# Changing a nanobody against the pynA carrier domain

The target was the carrier domain of pynA, a hybrid PKS-NRPS synthetase from Aspergillus niger.

Target sequence: ERTTLVLSAFIEKVADVLSVSVDSIESANPLSAYGLDSIIAVEFRKWFSRSVGVEIALFDVLGAPSIFALVTKASGLI

Starting nanobody, numbered sequentially: QVQLQESGGGLVEAGGSLRLSCLGSGLTIRNYNMGWFRQAPGKEREFVASISKTGSSTNYADSVKGRFTISRDNAKNTVYLQMSSLKPEDTAVYYCAGELRDDGLVWGQGTQVTVSS

Co-folded model of the target and the binder:
């Protein structure tokens, strides 16, 4: 499924940007659980644009209740 | 060159209510996603709430869900944050922000909210 592919790729990006292991990331958690700030949120918005081809709002990155919810929203824009 | 101007902060007792306003003095807010952040002394600035430019989508931090409501009035060029059931841990400087450019956010100057126990 498209959402599953995007989720896997995004979790790898989160692990890379925030210097945590992929195994420590739970998609039910918000990005704030892993040290998200507005600068890092811009990097994730850019990643969605460049790698997924979707324009997701910065405030959706910052405010999404979970990684899964954010990815689901992004996948709905493909 | 102030583009966003917050007001409505002050001292309020725990359990009380305040409404913050963010006037787009230097920009037309109907074209932008808008949000509120807060920063308590010694802590990082944290996301509070956001509203899409159409008003169709809102987000809230878990710590404020059910207590705070973000809204916009494009005719008055203003975004609001209605705060109720206030707690001492809500004490912070509250900042309005607009998602204006690819490089991030435009910030207001902030308004102090102090919740006494």
């Amino acid at each position: 499924e498209r959402t599953t592919l995007v989720l896997s790729a995004f979790i790898e990006k989160v692990a890379d940007v925030l210097s945590v292991s992929v195994d420590s990331i739970e998609s039910a958690n918000p990005l704030s659980a892993y040290g998200l700030d507005s600068i890092i949120a811009v990097e994730f918005r850019k990643w969605f644009s460049r790698s997924v081809g979707v324009e997701i709002a910065l405030f959706d990155v910052l405010g999404a209740p979970s990684i899964f919810a954010l990815v689901t929203k992004a996948s709905g824009l493909i | 060159q102030v583009q966003l101007q917050e007001s409505g902060g002050g001292l309020v007792e725990a359990g009380g209510s305040l409404r913050l306003s963010c006037l787009g003095s230097g920009l037309t807010i109907r074209n932008y996603n808008m949000g509120w952040f807060r920063q308590a002394p010694g802590k990082e600035r944290e996301f509070v709430a956001s509203i899409s430019k159409t008003g169709s989508s809102t987000n809230y931090a878990d710590s404020v869900k059910g207590r705070f409501t973000i809204s916009r009035d494009n005719a008055k060029n203003t975004v609001y944050l209605q705060m109720s059931s206030l707690k001492p841990e809500d004490t912070a400087v509250y900042y309005c922000a607009g998602e204006l450019r690819d490089d991030g956010l435009v910030w207001g100057q902030g308004t102090q909210v102090t919740v006494s126990s």

Every structure and outcome here came from computer prediction, and none was measured at the bench.

## Trial 1: S50I+D102P+L105M

The S50I+D102P+L105M change seemed to hurt predicted binding badly. In the starting nanobody, Ser50 in CDR2 rested against the target's Phe59, Leu105 in CDR3 against Leu58 and Phe59, and Asp102 had no lasting partner. The variant could not be placed reliably on the target, and we cannot say which change was responsible.

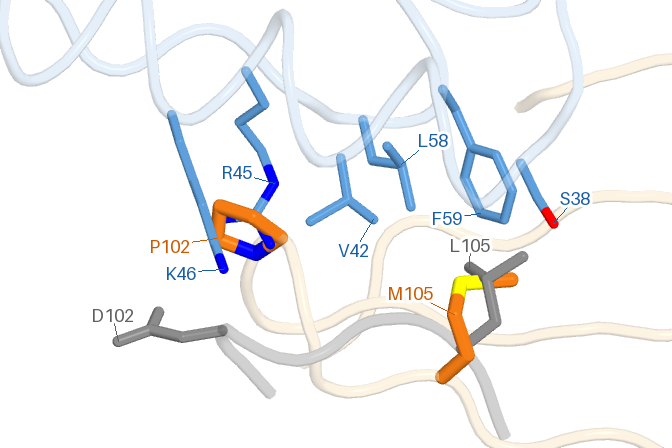
L105M and D102P overlaid on the earlier pose near target Leu58, Phe59 and Arg45, with old side chains gray, new ones orange and target residues blue. Dashes in these pictures mark polar contacts in a single prediction; some don't hold up in repeat predictions, and the text doesn't count them.

## Trial 2: N33S+D102G+G104Y

N33S+D102G+G104Y greatly weakened predicted binding. The binder's Asn33, in CDR1, had also leaned on target Phe59, while Asp102 and Gly104 made no regular contact. No dependable pose emerged. Moving a glycine can reshape a loop, but that was only one possible cause.

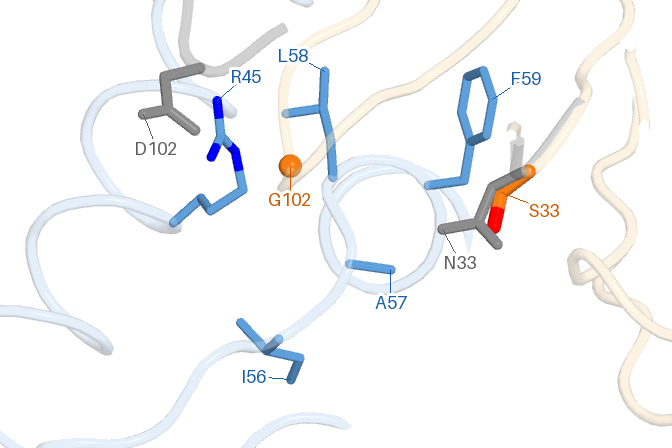
N33S and D102G overlaid on the earlier pose, near target Arg45, Leu58 and Phe59.

## Trial 3: E99Q

So, E99Q versus the best design so far, still the original: the variant was predicted to bind far more weakly. Glu99 in CDR3 had lain against target Ala57, Leu58 and Phe59, hydrogen bonding to the backbone of the latter two. With glutamine, the placement became uncertain. The shapes are nearly identical, so the charged carboxylate, a strong acceptor for backbone NH groups, probably mattered.

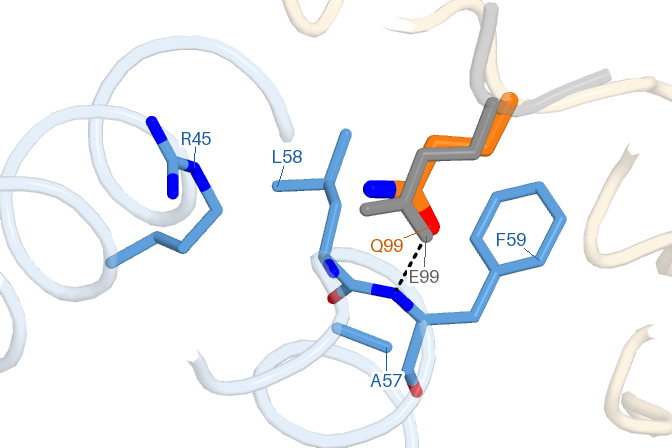
E99Q beside target Ala57, Leu58 and Phe59.

## Trial 4: N59K

The predicted binding call for N59K was a large loss. The binder's Asn59, in CDR2, had hydrogen bonded to target Asp60 and sat against Gly63. Lysine might look a natural partner for aspartate, yet it gave no trustworthy pose. Perhaps this spot needed a short, neutral side chain.

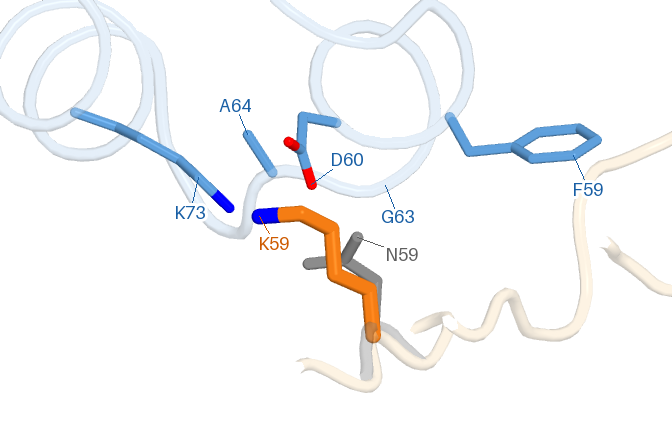
N59K overlaid on the earlier pose, near target Asp60, Gly63 and Lys73.

## Trial 5: G35I+S50Y+D102E

In predicted binding, G35I+S50Y+D102E fell far short of the best design so far. The binder's Gly35 had grazed target Phe59 and Ser50 had rested on it, with Asp102 unengaged. The variant found no convincing position. Larger side chains may have crowded Phe59, though no change was tested separately.

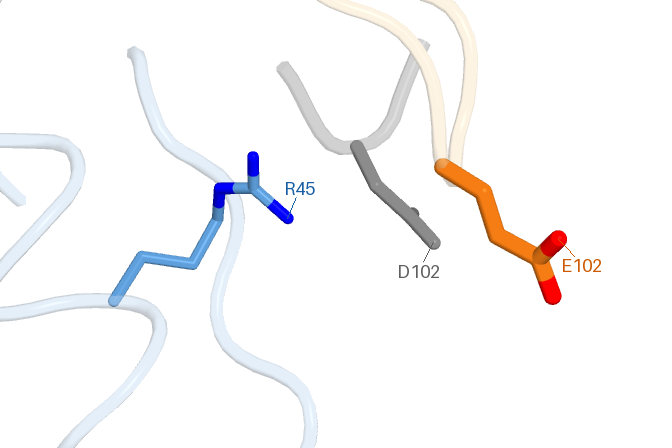
D102E overlaid on the earlier pose, near target Arg45.

## Trial 6: N33D+S50R+N59F

Applied to this binder, N33D+S50R+N59F was predicted to be detrimental. The pose shifted, with binder residues 33 and 50 still touching target Phe59 and Leu105 newly reaching Ser38 and Leu62. Arg50 formed a salt bridge with target Asp60 but came close to the equally positive Lys73. The phenylalanine at binder position 59 lost asparagine's contacts with Asp60 and Gly63. Those costs plausibly outweighed the gains.

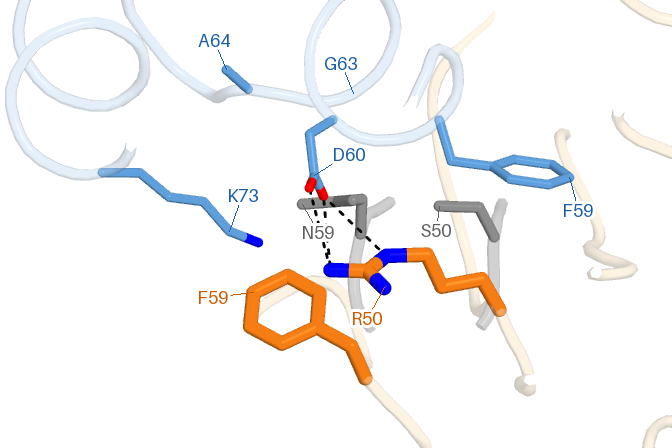
S50R and N59F near target Phe59, Asp60, Gly63 and Lys73.

## Trial 7: N33I

The N33I change seemed to do great harm to predicted binding. A hydrophobic residue next to target Phe59 sounds reasonable, but replacing the binder's Asn33 left the complex poorly defined. Isoleucine's branched shape, or the missing amide, may have disturbed the fit.

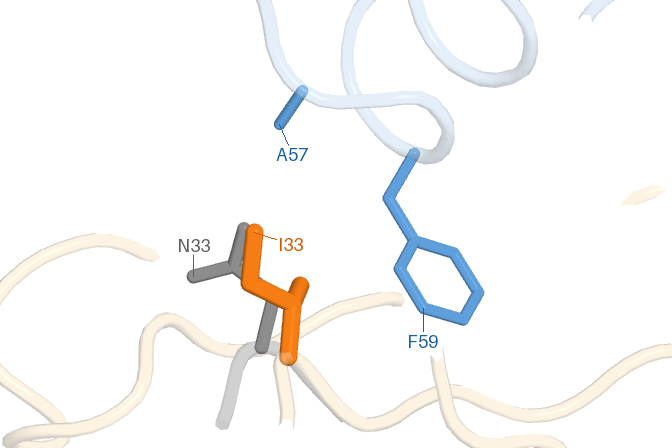
N33I beside target Ala57 and Phe59.

## Trial 8: S57I+D102N+G104A

S57I+D102N+G104A weakened predicted binding. Ser57 in CDR2 had hydrogen bonded to target Lys73, which an isoleucine side chain cannot do, while the two CDR3 residues had no steady partners. The variant's placement was unclear, as was each change's share in the loss.

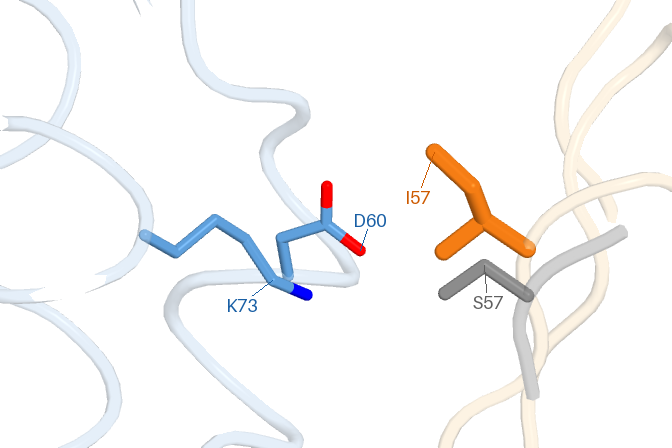
S57I near target Asp60 and Lys73.

## Trial 9: D103V

So, D103V versus the best design so far: the variant was expected to bind more weakly. Asp103 in CDR3 had only brushed target Arg45, yet valine left no reliable pose. So faint a contact explains little, though charge attraction or loop shape may have contributed.

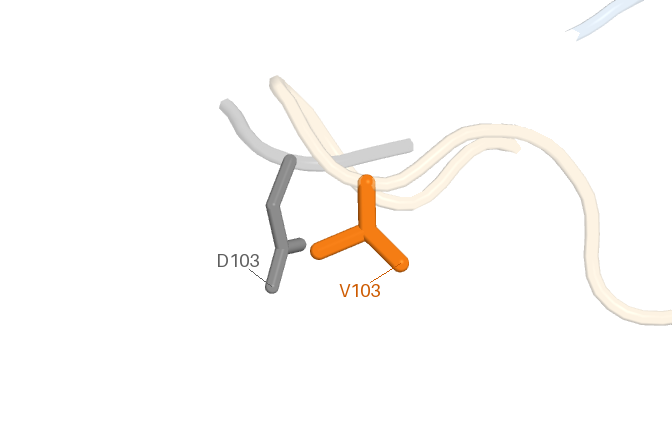
D103V, with no target residue near enough to be drawn.

## Trial 10: N33F+G35P+E99D

The predicted binding call for N33F+G35P+E99D was a heavy loss. All three binder positions had bordered target Phe59, and the variant could not be docked with any certainty. Aspartate kept the charge of Glu99 but may have been too short to reach the target backbone. The other changes could equally have been responsible.

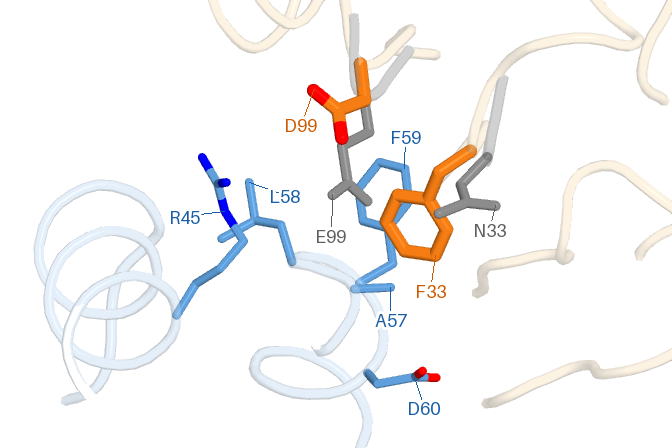
E99D and N33F overlaid on the earlier pose, near target Ala57, Leu58 and Phe59.

## Trial 11: L105Y

In predicted binding, L105Y outperformed the best design so far. The binder's Tyr105 kept leucine's contacts with target Leu58 and Phe59, extended to Leu62 and Ser38, and hydrogen bonded to the Ser38 backbone. The broader ring probably covered this hydrophobic patch better, enough to offset binder Glu44 now sitting near the like-charged target Asp37. L105Y was carried forward.

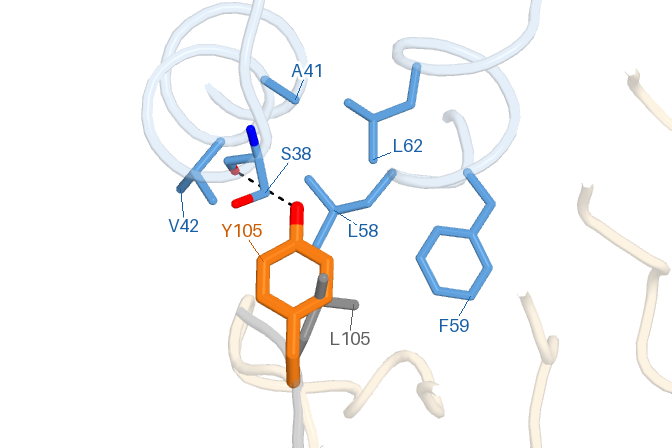
L105Y among target Ser38, Leu58, Phe59 and Leu62.

## Trial 12: S57N

Applied to the Tyr105 binder, S57N was predicted to be highly beneficial. In that design, Ser57 only skimmed target Asp60 and Lys73. Asparagine formed a hydrogen bond to Asp60, presumably because its amide reached farther than the hydroxyl had. This change was kept too.

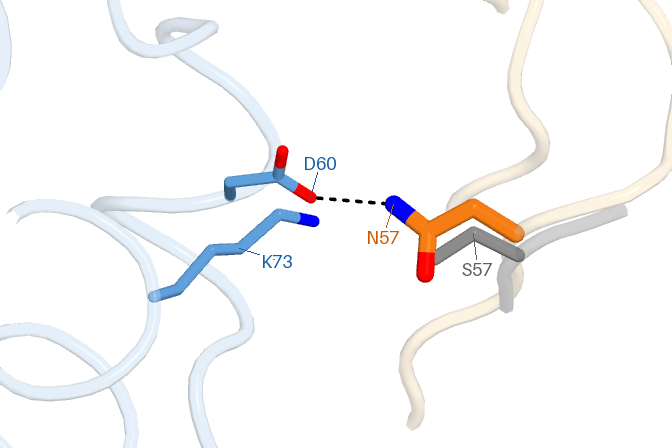
S57N near target Asp60 and Lys73.

## Trial 13: N31Y+R101G+Y105F

The N31Y+R101G+Y105F change seemed to help predicted binding. The binder's Phe105 gave up the hydrogen bond but covered the same patch, so the hydroxyl appeared dispensable. Position 31 in CDR1 stayed out of contact. Gly101 lightly touched target Val42, Arg45 and Leu58, where the binder's arginine had made no lasting contact.

Nearby, binder Asp102 gained a salt bridge with Arg45, while Asp103 left Val42 and Arg45. Framework residues Phe37 and Phe47 reached target Ser38 and Phe59 respectively, and the Glu44 repulsion disappeared. Glycine may have let CDR3 settle differently, but no change can take sole credit. All three were carried forward.

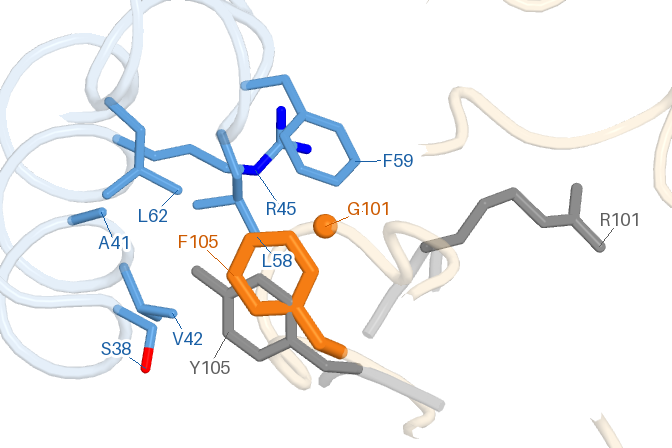
Y105F and R101G near target Ser38, Val42, Arg45, Leu58, Phe59 and Leu62.

## Trial 14: N33I+N57S+D102S

N33I+N57S+D102S sharply weakened predicted binding, and no credible pose remained. It replaced the binder residues that touched target Phe59, hydrogen bonded to Asp60, and paired with Arg45 while resting on Lys46. Earlier single changes had already favored asparagine at both 33 and 57, so the cost of D102S was unknown.

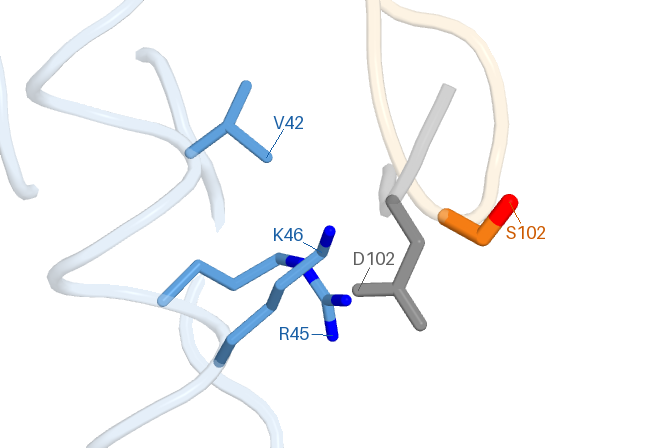
D102S near target Val42, Arg45 and Lys46.

## Trial 15: N33V+S50M+G101T

So, N33V+S50M+G101T versus the best design so far: far weaker predicted binding. The binder's Asn33 and Ser50 had flanked target Phe59, and Gly101 had lain just within reach of Val42, Arg45 and Leu58. The variant's position was unresolved. Crowding at either site was possible, but could not be traced to one change.

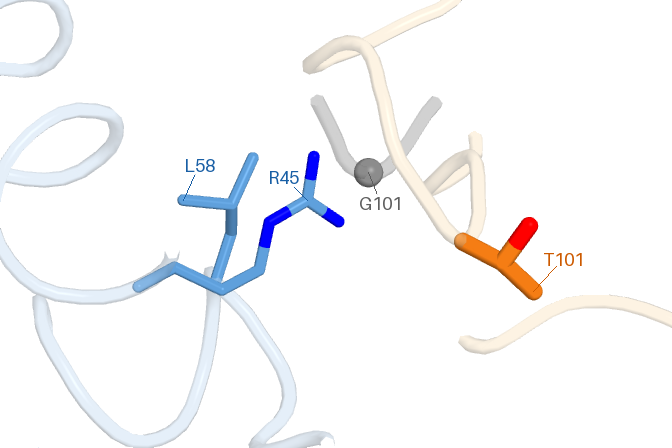
G101T near target Arg45 and Leu58.

## Trial 16: G35E+E99M+F105H

The predicted binding call for G35E+E99M+F105H was a steep loss, with no clear pose. In the binder, Glu35 put a charge beside target Phe59, Met99 could not reproduce glutamate's backbone hydrogen bonds, and His105 offered the hydrophobic patch a more polar ring. Any of these might have sufficed.

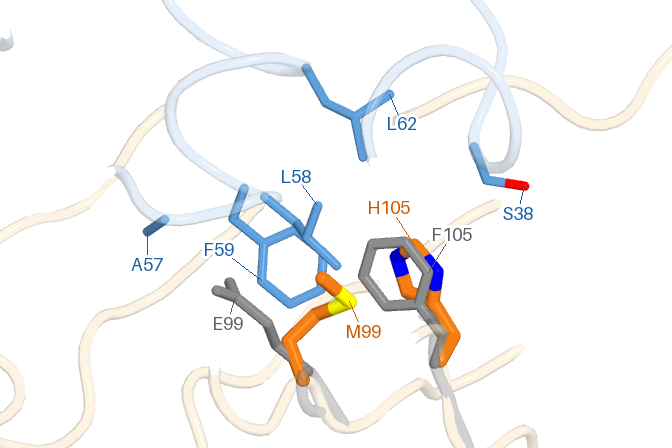
E99M and F105H overlaid on the earlier pose, near target Ser38, Leu58, Phe59 and Leu62.

## Trial 17: G101W

In predicted binding, G101W trailed the best design so far by a wide margin. Tryptophan lost glycine's light contacts and made no steady ones of its own. The binder's Asp102 let go of target Arg45 and Lys46, and Phe37 left Ser38. This suggests that CDR3 needed glycine's small size or flexibility to position Asp102.

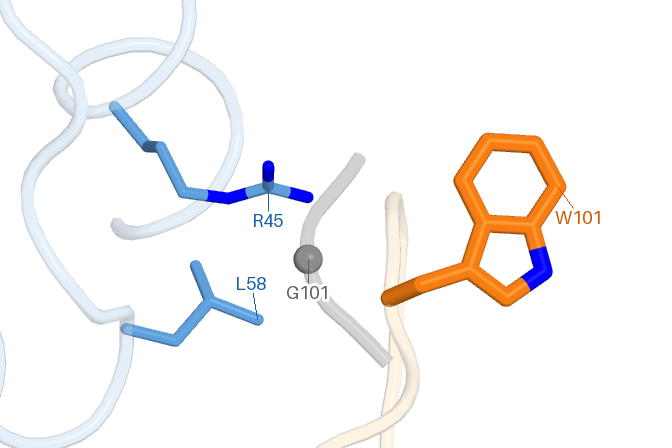
G101W near target Arg45 and Leu58.

## The final design and what the target wants

The best design overall came from trial 13 and differed from the start by N31Y+S57N+R101G+L105F. Its modelled interface was confident, and it was predicted to bind far better than the original.

Final sequence: QVQLQESGGGLVEAGGSLRLSCLGSGLTIRYYNMGWFRQAPGKEREFVASISKTGSNTNYADSVKGRFTISRDNAKNTVYLQMSSLKPEDTAVYYCAGELGDDGFVWGQGTQVTVSS

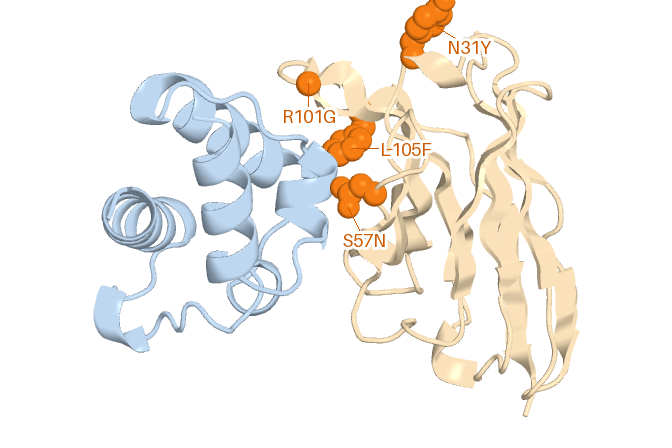
The final complex, with the target pale blue, the binder pale orange and side chains that differ from the start as orange spheres.

The predictions favored a binder built around the target's Leu58, Phe59 and Leu62. An aromatic ring at binder position 105, phenylalanine or tyrosine, covered that patch, joined by framework Phe37 and Phe47, with Trp107 against target Ser38. Compact residues, Asn33, Gly35 and Ser50, bordered Phe59, although only position 33 was tested alone.

For the polar contacts, the predictions favored binder Glu99 against the target's Leu58 and Phe59 backbone, asparagines at 57 and 59 facing Asp60, and Gly101 beside an Asp102 that paired with Arg45. They argued against neutralizing Glu99, and against isoleucine at 33, lysine at 59, tryptophan at 101 and, in the starting design, valine at 103. More tentatively, they discouraged added bulk at 35 and 50, and positive charge close to the target's Lys73.